# A nanobody against a Kitasatospora helix-turn-helix protein

The target is a helix-turn-helix domain-containing protein from Kitasatospora.

Target sequence: MPPRTTPNDYQQAVRREVGARVLSLRRQAGLSQEDLGEHAGMDRRTIGRIENGTVAGTLDQLSAIARAIGVPPWRLLRDE

Starting nanobody, numbered sequentially along the chain: DVQLVESGGGLVQPGGSLRLSCAASGRTKDIVLMGWFRQAPGKEREFVVAINIVGDTEDAVSLEGRFTISRDNAKNTVYLQINSLRPEDTAVYYCASAKYYDFFELRSPSFYDYWGQGTLVTVSS

The two are predicted to dock like this:
């Protein structure tokens, strides 16, 4: 029986969508993963895992990322 | 360090229009939010409008959409288009920039890290 923390297909798809937007917006802001991590208060490896969709970002982590990139938090969930 | 220089202020008649410019230089990677504020004589600085890196804008509801911000990333310049000018729009207009985007704080002057020296807009009959 897999652990409860294993994402289902929908959760994995959402992680990938959010991660892709973090990656795209970070590059648009001209920030390396290390730069973003420093500004958002987390290490570069955590940024990378969120971008790749291999971990779920918490609300607080995603909000800090959006704040540091220069967008409102909902931009991580949709383009508008 | 970031330097901001406003231009385009002047004397206009009521109902007229004016475009202000704010050119940014220095550490422009430290700019993720730019905004316009204004200060009328005897009043506190008040929020007018702001723009982020993807072109999202927020404006003060009380200004009824008469103030429009836009950005030219190639020139590191933002513009403020002011339409249907009224005498109560008479103020010094300030450009400001911030390192972070905060939807709850972007209307507060204390949130912004760098400020221009301002450009005067006077609306008379």

Every structure and binding outcome here comes from computation, and nothing has been measured.

## The CDR loops against target R67 to G70

Is N52Q/I53D/Y100R favourable or unfavourable for binding? It is predicted to be strongly unfavourable. In the starting design, CDR2 residue N52 hydrogen-bonds to the backbone of target G70, and its neighbour I53 rests against target A29, I69 and G70. In CDR3, Y100 lies against target H39, R67 and A68. The candidate has no reliable placement on the target. A carboxylate on a nonpolar patch could be costly, but the three changes cannot be judged separately.

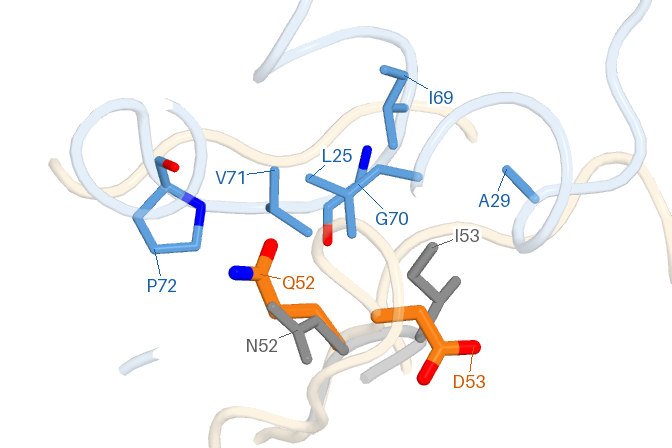
I53D and N52Q, overlaid on the starting pose near target A29, I69 and G70, with old side chains gray, new ones orange and target residues blue. The close-ups each come from a single predicted structure, whose polar contacts are dashed; the description keeps to bonds found in a majority of the models.

Does V32H/Y100S/F103L hurt binding? Yes, badly, the prediction says. The starting design has V32 of CDR1 against target I69 and G70, and F103 of CDR3 against target W74. This candidate puts a larger, polar ring at 32 and removes two aromatic rings from CDR3. Its position on the target is too uncertain to show which change matters.

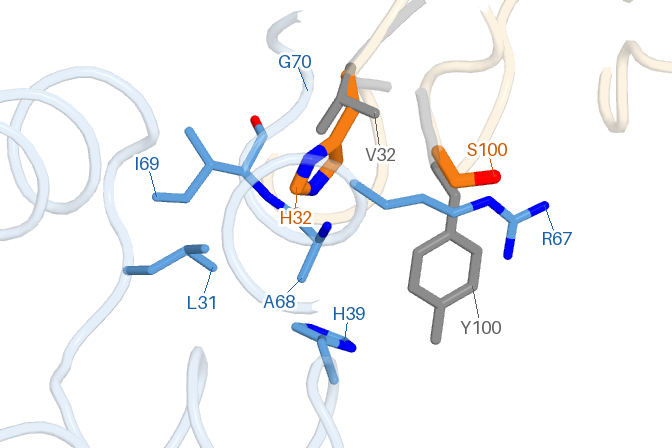
V32H and Y100S near target H39, R67, A68, I69 and G70.

Does the Y100D candidate retain less affinity than the current lead, still the starting design? No, its predicted affinity is about the same. The tyrosine lay against target H39, R67 and A68, whereas the aspartate hydrogen-bonds to H39 and forms a salt bridge with R67. Binder K99 also reaches target H39, and binder D102 pairs with target R67. These polar contacts may only repay the lost ring and the cost of shedding water. The change is not kept.

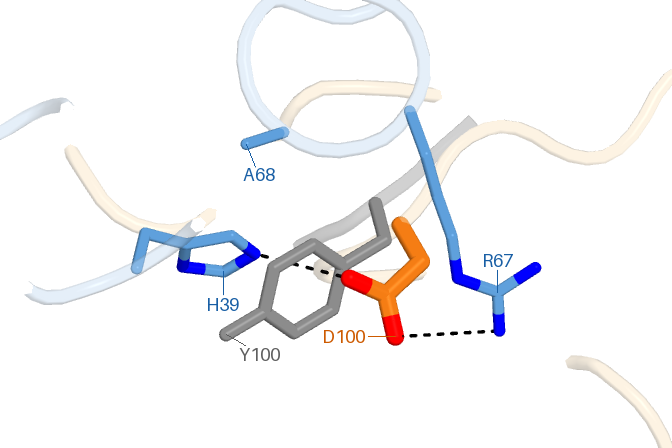
Y100D with target H39, R67 and A68.

Is Y101M likely to strengthen binding? No, it is predicted to weaken it. Both residues at this CDR3 position make a backbone-to-backbone hydrogen bond with target R67 and touch target G70, V71 and P72, so the contacts alone do not explain the loss. A flat, rigid ring may cover this surface better than a flexible chain.

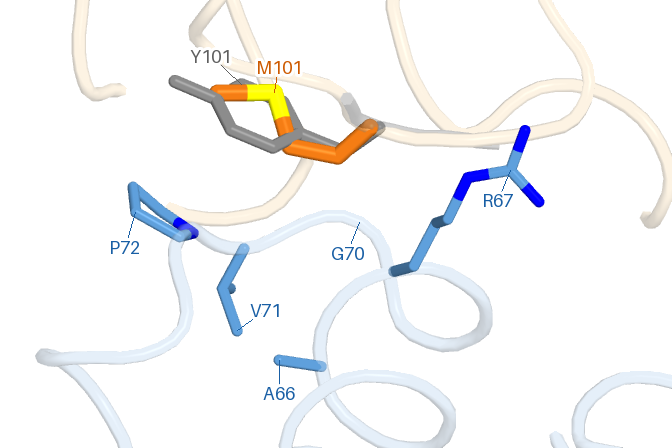
Y101M with target R67, G70, V71 and P72.

## The stretch from target R67 to R75

What is the net effect of N52S/D56F/F103Y? A clear gain in predicted binding. The smaller S52 keeps the hydrogen bond to the backbone of target G70 and also nestles against that residue. In CDR2, F56 trades the aspartate's salt bridge with target R75 for contact with target P72. Binder Y103 touches target P72 as well as W74.

The neighbours shift too: binder V54 gains target L25 and A29, while binder V32 draws back from target I69 and G70, and binder I53 from I69. Aromatic rings often sit well against proline, which may contribute, though no single change can take the credit. All three carry forward in the new lead.

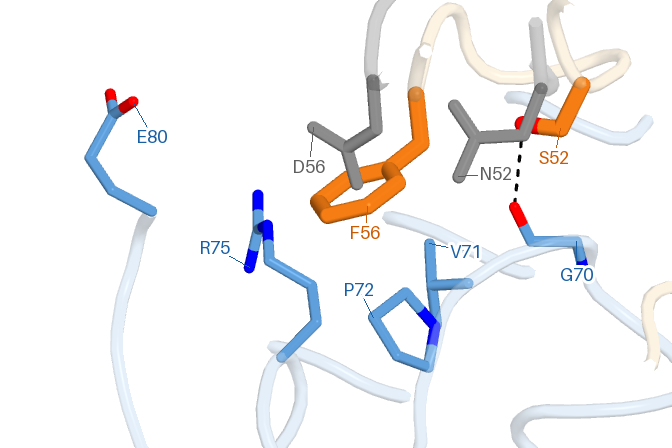
D56F and N52S near target G70, V71, P72 and R75.

Does V32T/Y100R/Y103G make the nanobody bind better? No, it is predicted to bind far worse. Binder V32 only grazed the target, and T32 gains a hydrogen bond to the backbone of target A68. Binder Y100 touched just target R67, while R100 adds contact with A68 and H39, including a hydrogen bond to the H39 backbone. However, it brings its positive charge close to that of target R67, and binder G103 loses the ring's hold on target P72 and W74. Repulsion, lost contact or both may outweigh the new hydrogen bonds.

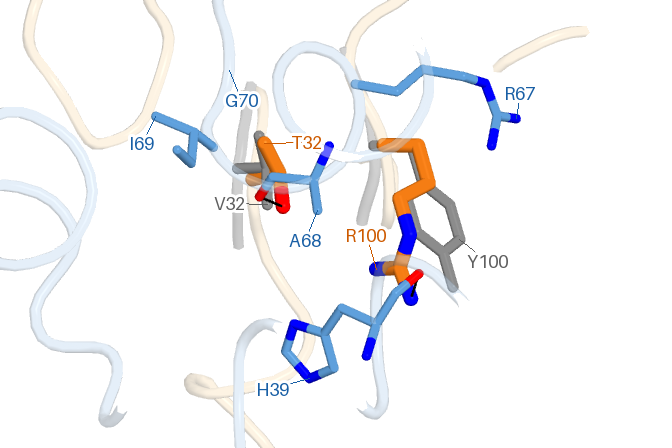
Y100R and V32T with target H39, R67, A68, I69 and G70.

Is Y101W favourable or unfavourable? Strongly unfavourable, by prediction. Tryptophan keeps the backbone hydrogen bond with target R67 and the contacts with G70 and V71, but loses target P72. The larger double ring probably cannot settle where the tyrosine does.

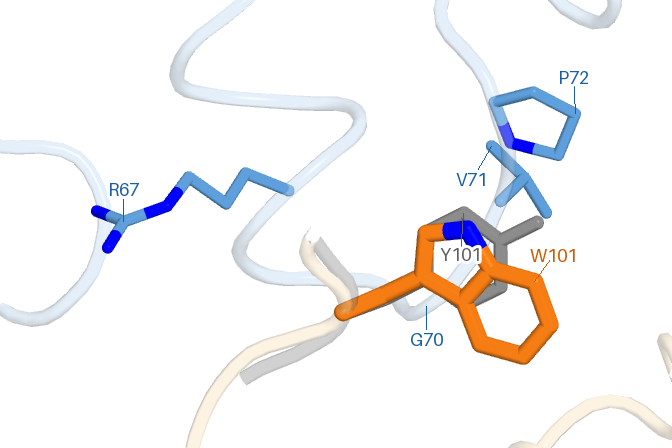
Y101W with target R67, G70, V71 and P72.

Does Y100S hurt binding? No, computed binding is essentially unchanged. In the current lead the tyrosine touches only target R67, and serine does the same. Together with the aspartate result, this suggests that the ring at binder position 100 contributes little. With no gain, the lead keeps Y100.

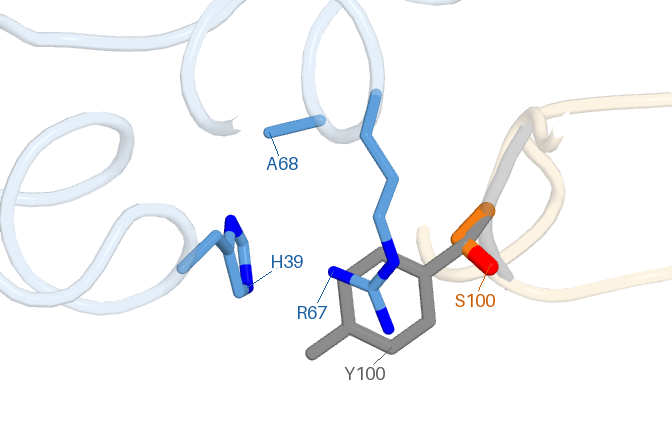
Y100S with target H39, R67 and A68.

Does the S52R/F56I/Y103F candidate retain less affinity than the current lead? Yes, far less is predicted. The changes replace the small serine bonded to target G70, the ring resting on target P72, and the hydroxyl of the tyrosine lying against target P72 and W74. No dependable complex emerges, so this candidate alone cannot tell us which is responsible.

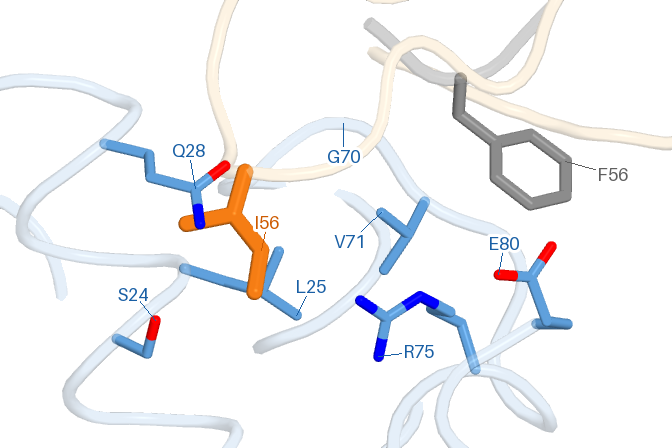
F56I, overlaid on the lead's pose, near target G70, V71, R75 and E80.

Is Y101F likely to strengthen binding? No, it is predicted to be neutral. Phenylalanine preserves the backbone hydrogen bond with target R67 and the contacts with G70, V71 and P72, and it also leans on R67. The hydroxyl therefore seems dispensable. Given the methionine and tryptophan results, a single six-membered ring looks like the useful feature. Y101 stays in the lead.

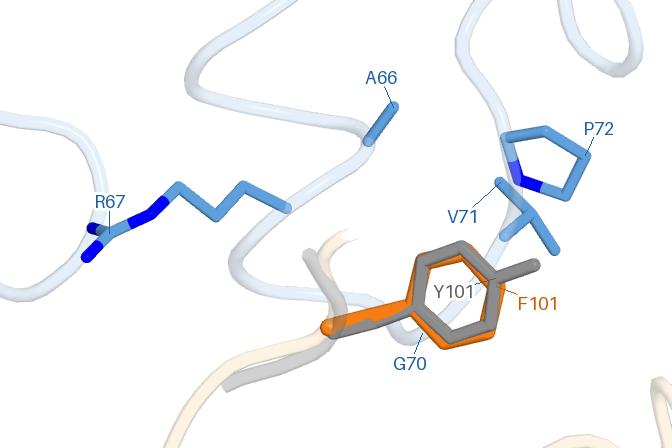
Y101F with target R67, G70, V71 and P72.

## Binder positions 52 and 32, beside target G70

What is the net effect of S52R alone? A large predicted loss. Serine sits directly against target G70 and hydrogen-bonds to its backbone, whereas with arginine the nanobody finds no convincing placement. Glycine has no side chain, so a partner can approach closely, probably leaving little room for anything long. This change could by itself account for the loss with S52R/F56I/Y103F.

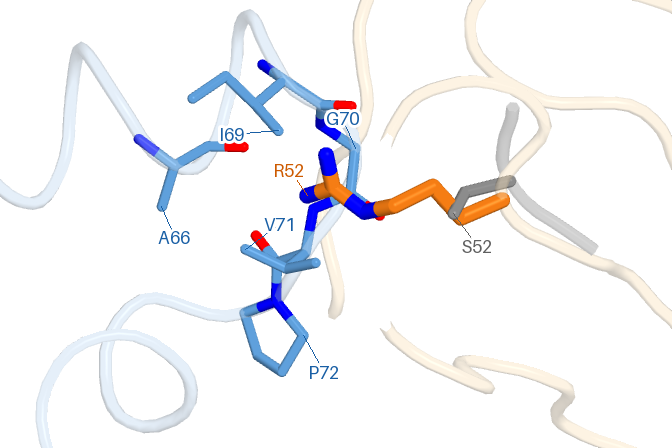
S52R, overlaid on the lead's pose, near target I69, G70, V71 and P72.

Does V32D make the nanobody bind better? No, predicted binding falls sharply. Valine only brushes target R67 to G70, and aspartate likewise brushes A68 to G70. The visible losses lie elsewhere: binder V54 leaves target L25, and binder Y101 loses its backbone hydrogen bond with target R67. A carboxylate near backbone carbonyls and nonpolar groups may unsettle the surrounding loops. Even a residue with little direct contact can matter.

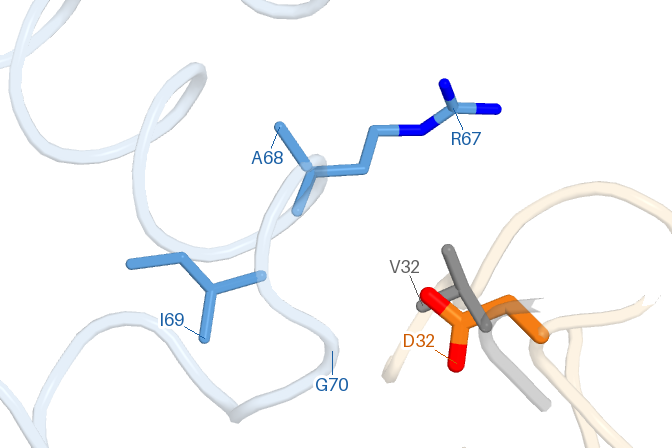
V32D with target R67, A68, I69 and G70.

Is S52M favourable or unfavourable? It is predicted to be very unfavourable. Methionine lacks the hydroxyl with which serine bonds to target G70, and the modelled complex is again unreliable. Since methionine is uncharged, charge cannot be the whole problem at binder position 52. Excess length, loss of the hydrogen bond or both would fit these results.

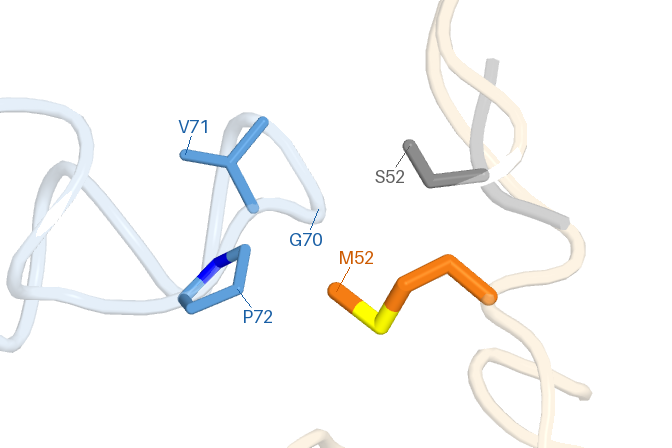
S52M near target G70, V71 and P72.

## The binder's rings around target P72 and W74

Does Y103T hurt binding? No, the prediction stays about level. Threonine gives up the tyrosine's contact with target P72 but still touches target W74. An aromatic ring is apparently optional here, perhaps because a smaller side chain can still meet the tryptophan. The lead retains Y103.

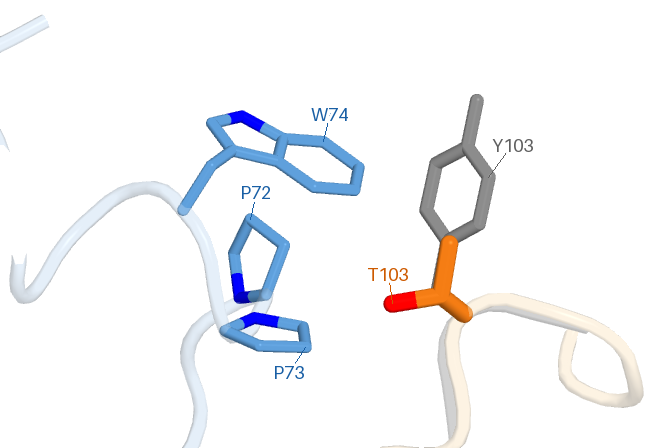
Y103T with target P72, P73 and W74.

Does the F56W candidate retain less affinity than the current lead? No, it is predicted to hold more. Phenylalanine touched target P72, and tryptophan keeps that contact while extending to target R75. Its broad ring system suits both proline and arginine, so the added coverage plausibly explains the gain. Target R75, once paired with binder D56, now meets an aromatic surface. This candidate becomes the current lead.

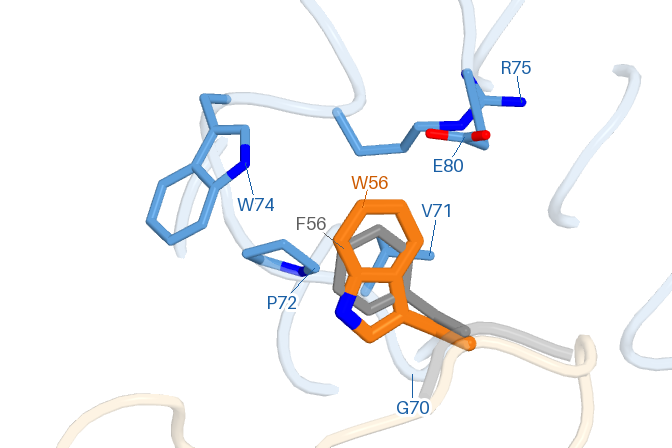
F56W with target V71, P72, W74 and R75.

Is S52N/Y101W/F104D likely to strengthen binding? No, it is predicted to weaken it greatly, leaving no trustworthy pose. In the lead, S52 bonds to target G70, Y101 spans target R67 and G70 to P72, and F104 of CDR3 has no consistent contact with the target. Asparagine at 52 made the same hydrogen bond in the starting design, whereas Y101W was already damaging alone. That makes the tryptophan a likely contributor, although the other two changes may add to the loss. None is kept.

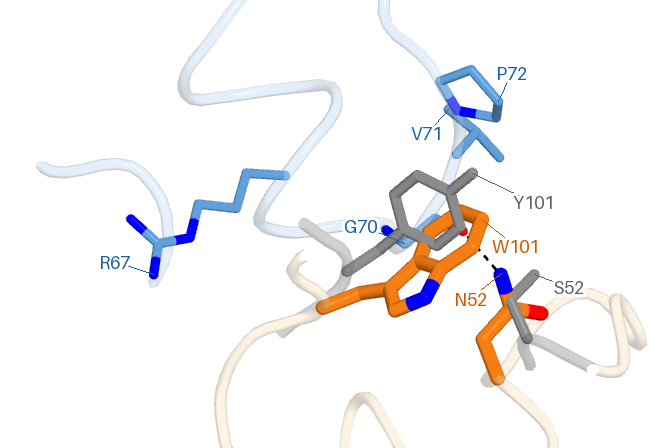
Y101W and S52N near target R67, G70, V71 and P72.

## What the target wants from a binder

The best design carries N52S/D56W/F103Y relative to the start. Its predicted binding is far better, and its interface is modelled with confidence.

Final sequence: DVQLVESGGGLVQPGGSLRLSCAASGRTKDIVLMGWFRQAPGKEREFVVAISIVGWTEDAVSLEGRFTISRDNAKNTVYLQINSLRPEDTAVYYCASAKYYDYFELRSPSFYDYWGQGTLVTVSS

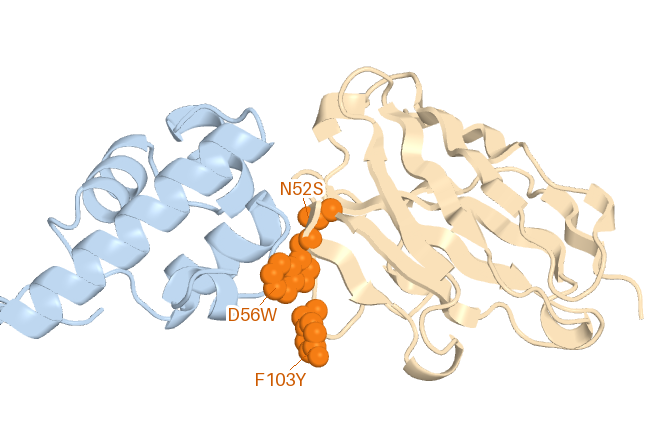
The whole final complex, with the target pale blue, the binder pale orange and the side chains that differ from the start as orange spheres.

The predictions favor a close fit around the target's G70 to P72 loop. Binder position 52 suits a short polar side chain that can hydrogen-bond to the G70 backbone, with serine in the best design. Position 101 suits tyrosine or phenylalanine, lying across the loop while its backbone bonds to target R67. At position 56, tryptophan is favored over phenylalanine and covers both target P72 and R75.

Small nonpolar residues support this core, with binder V32 against target A68, I53 against target A29, and V54 against target L25, Q28 and A29. Positions 53 and 54 are never varied alone, so their preferences remain open. Binder position 100, beside target R67, tolerates tyrosine, aspartate or serine, and position 103, beside target W74, tolerates tyrosine or threonine.

The predictions argue against arginine or methionine at binder position 52, methionine or tryptophan at 101, and aspartate at 32. Arginine at 100 and glycine at 103 also deserve caution, although each appears only alongside other changes.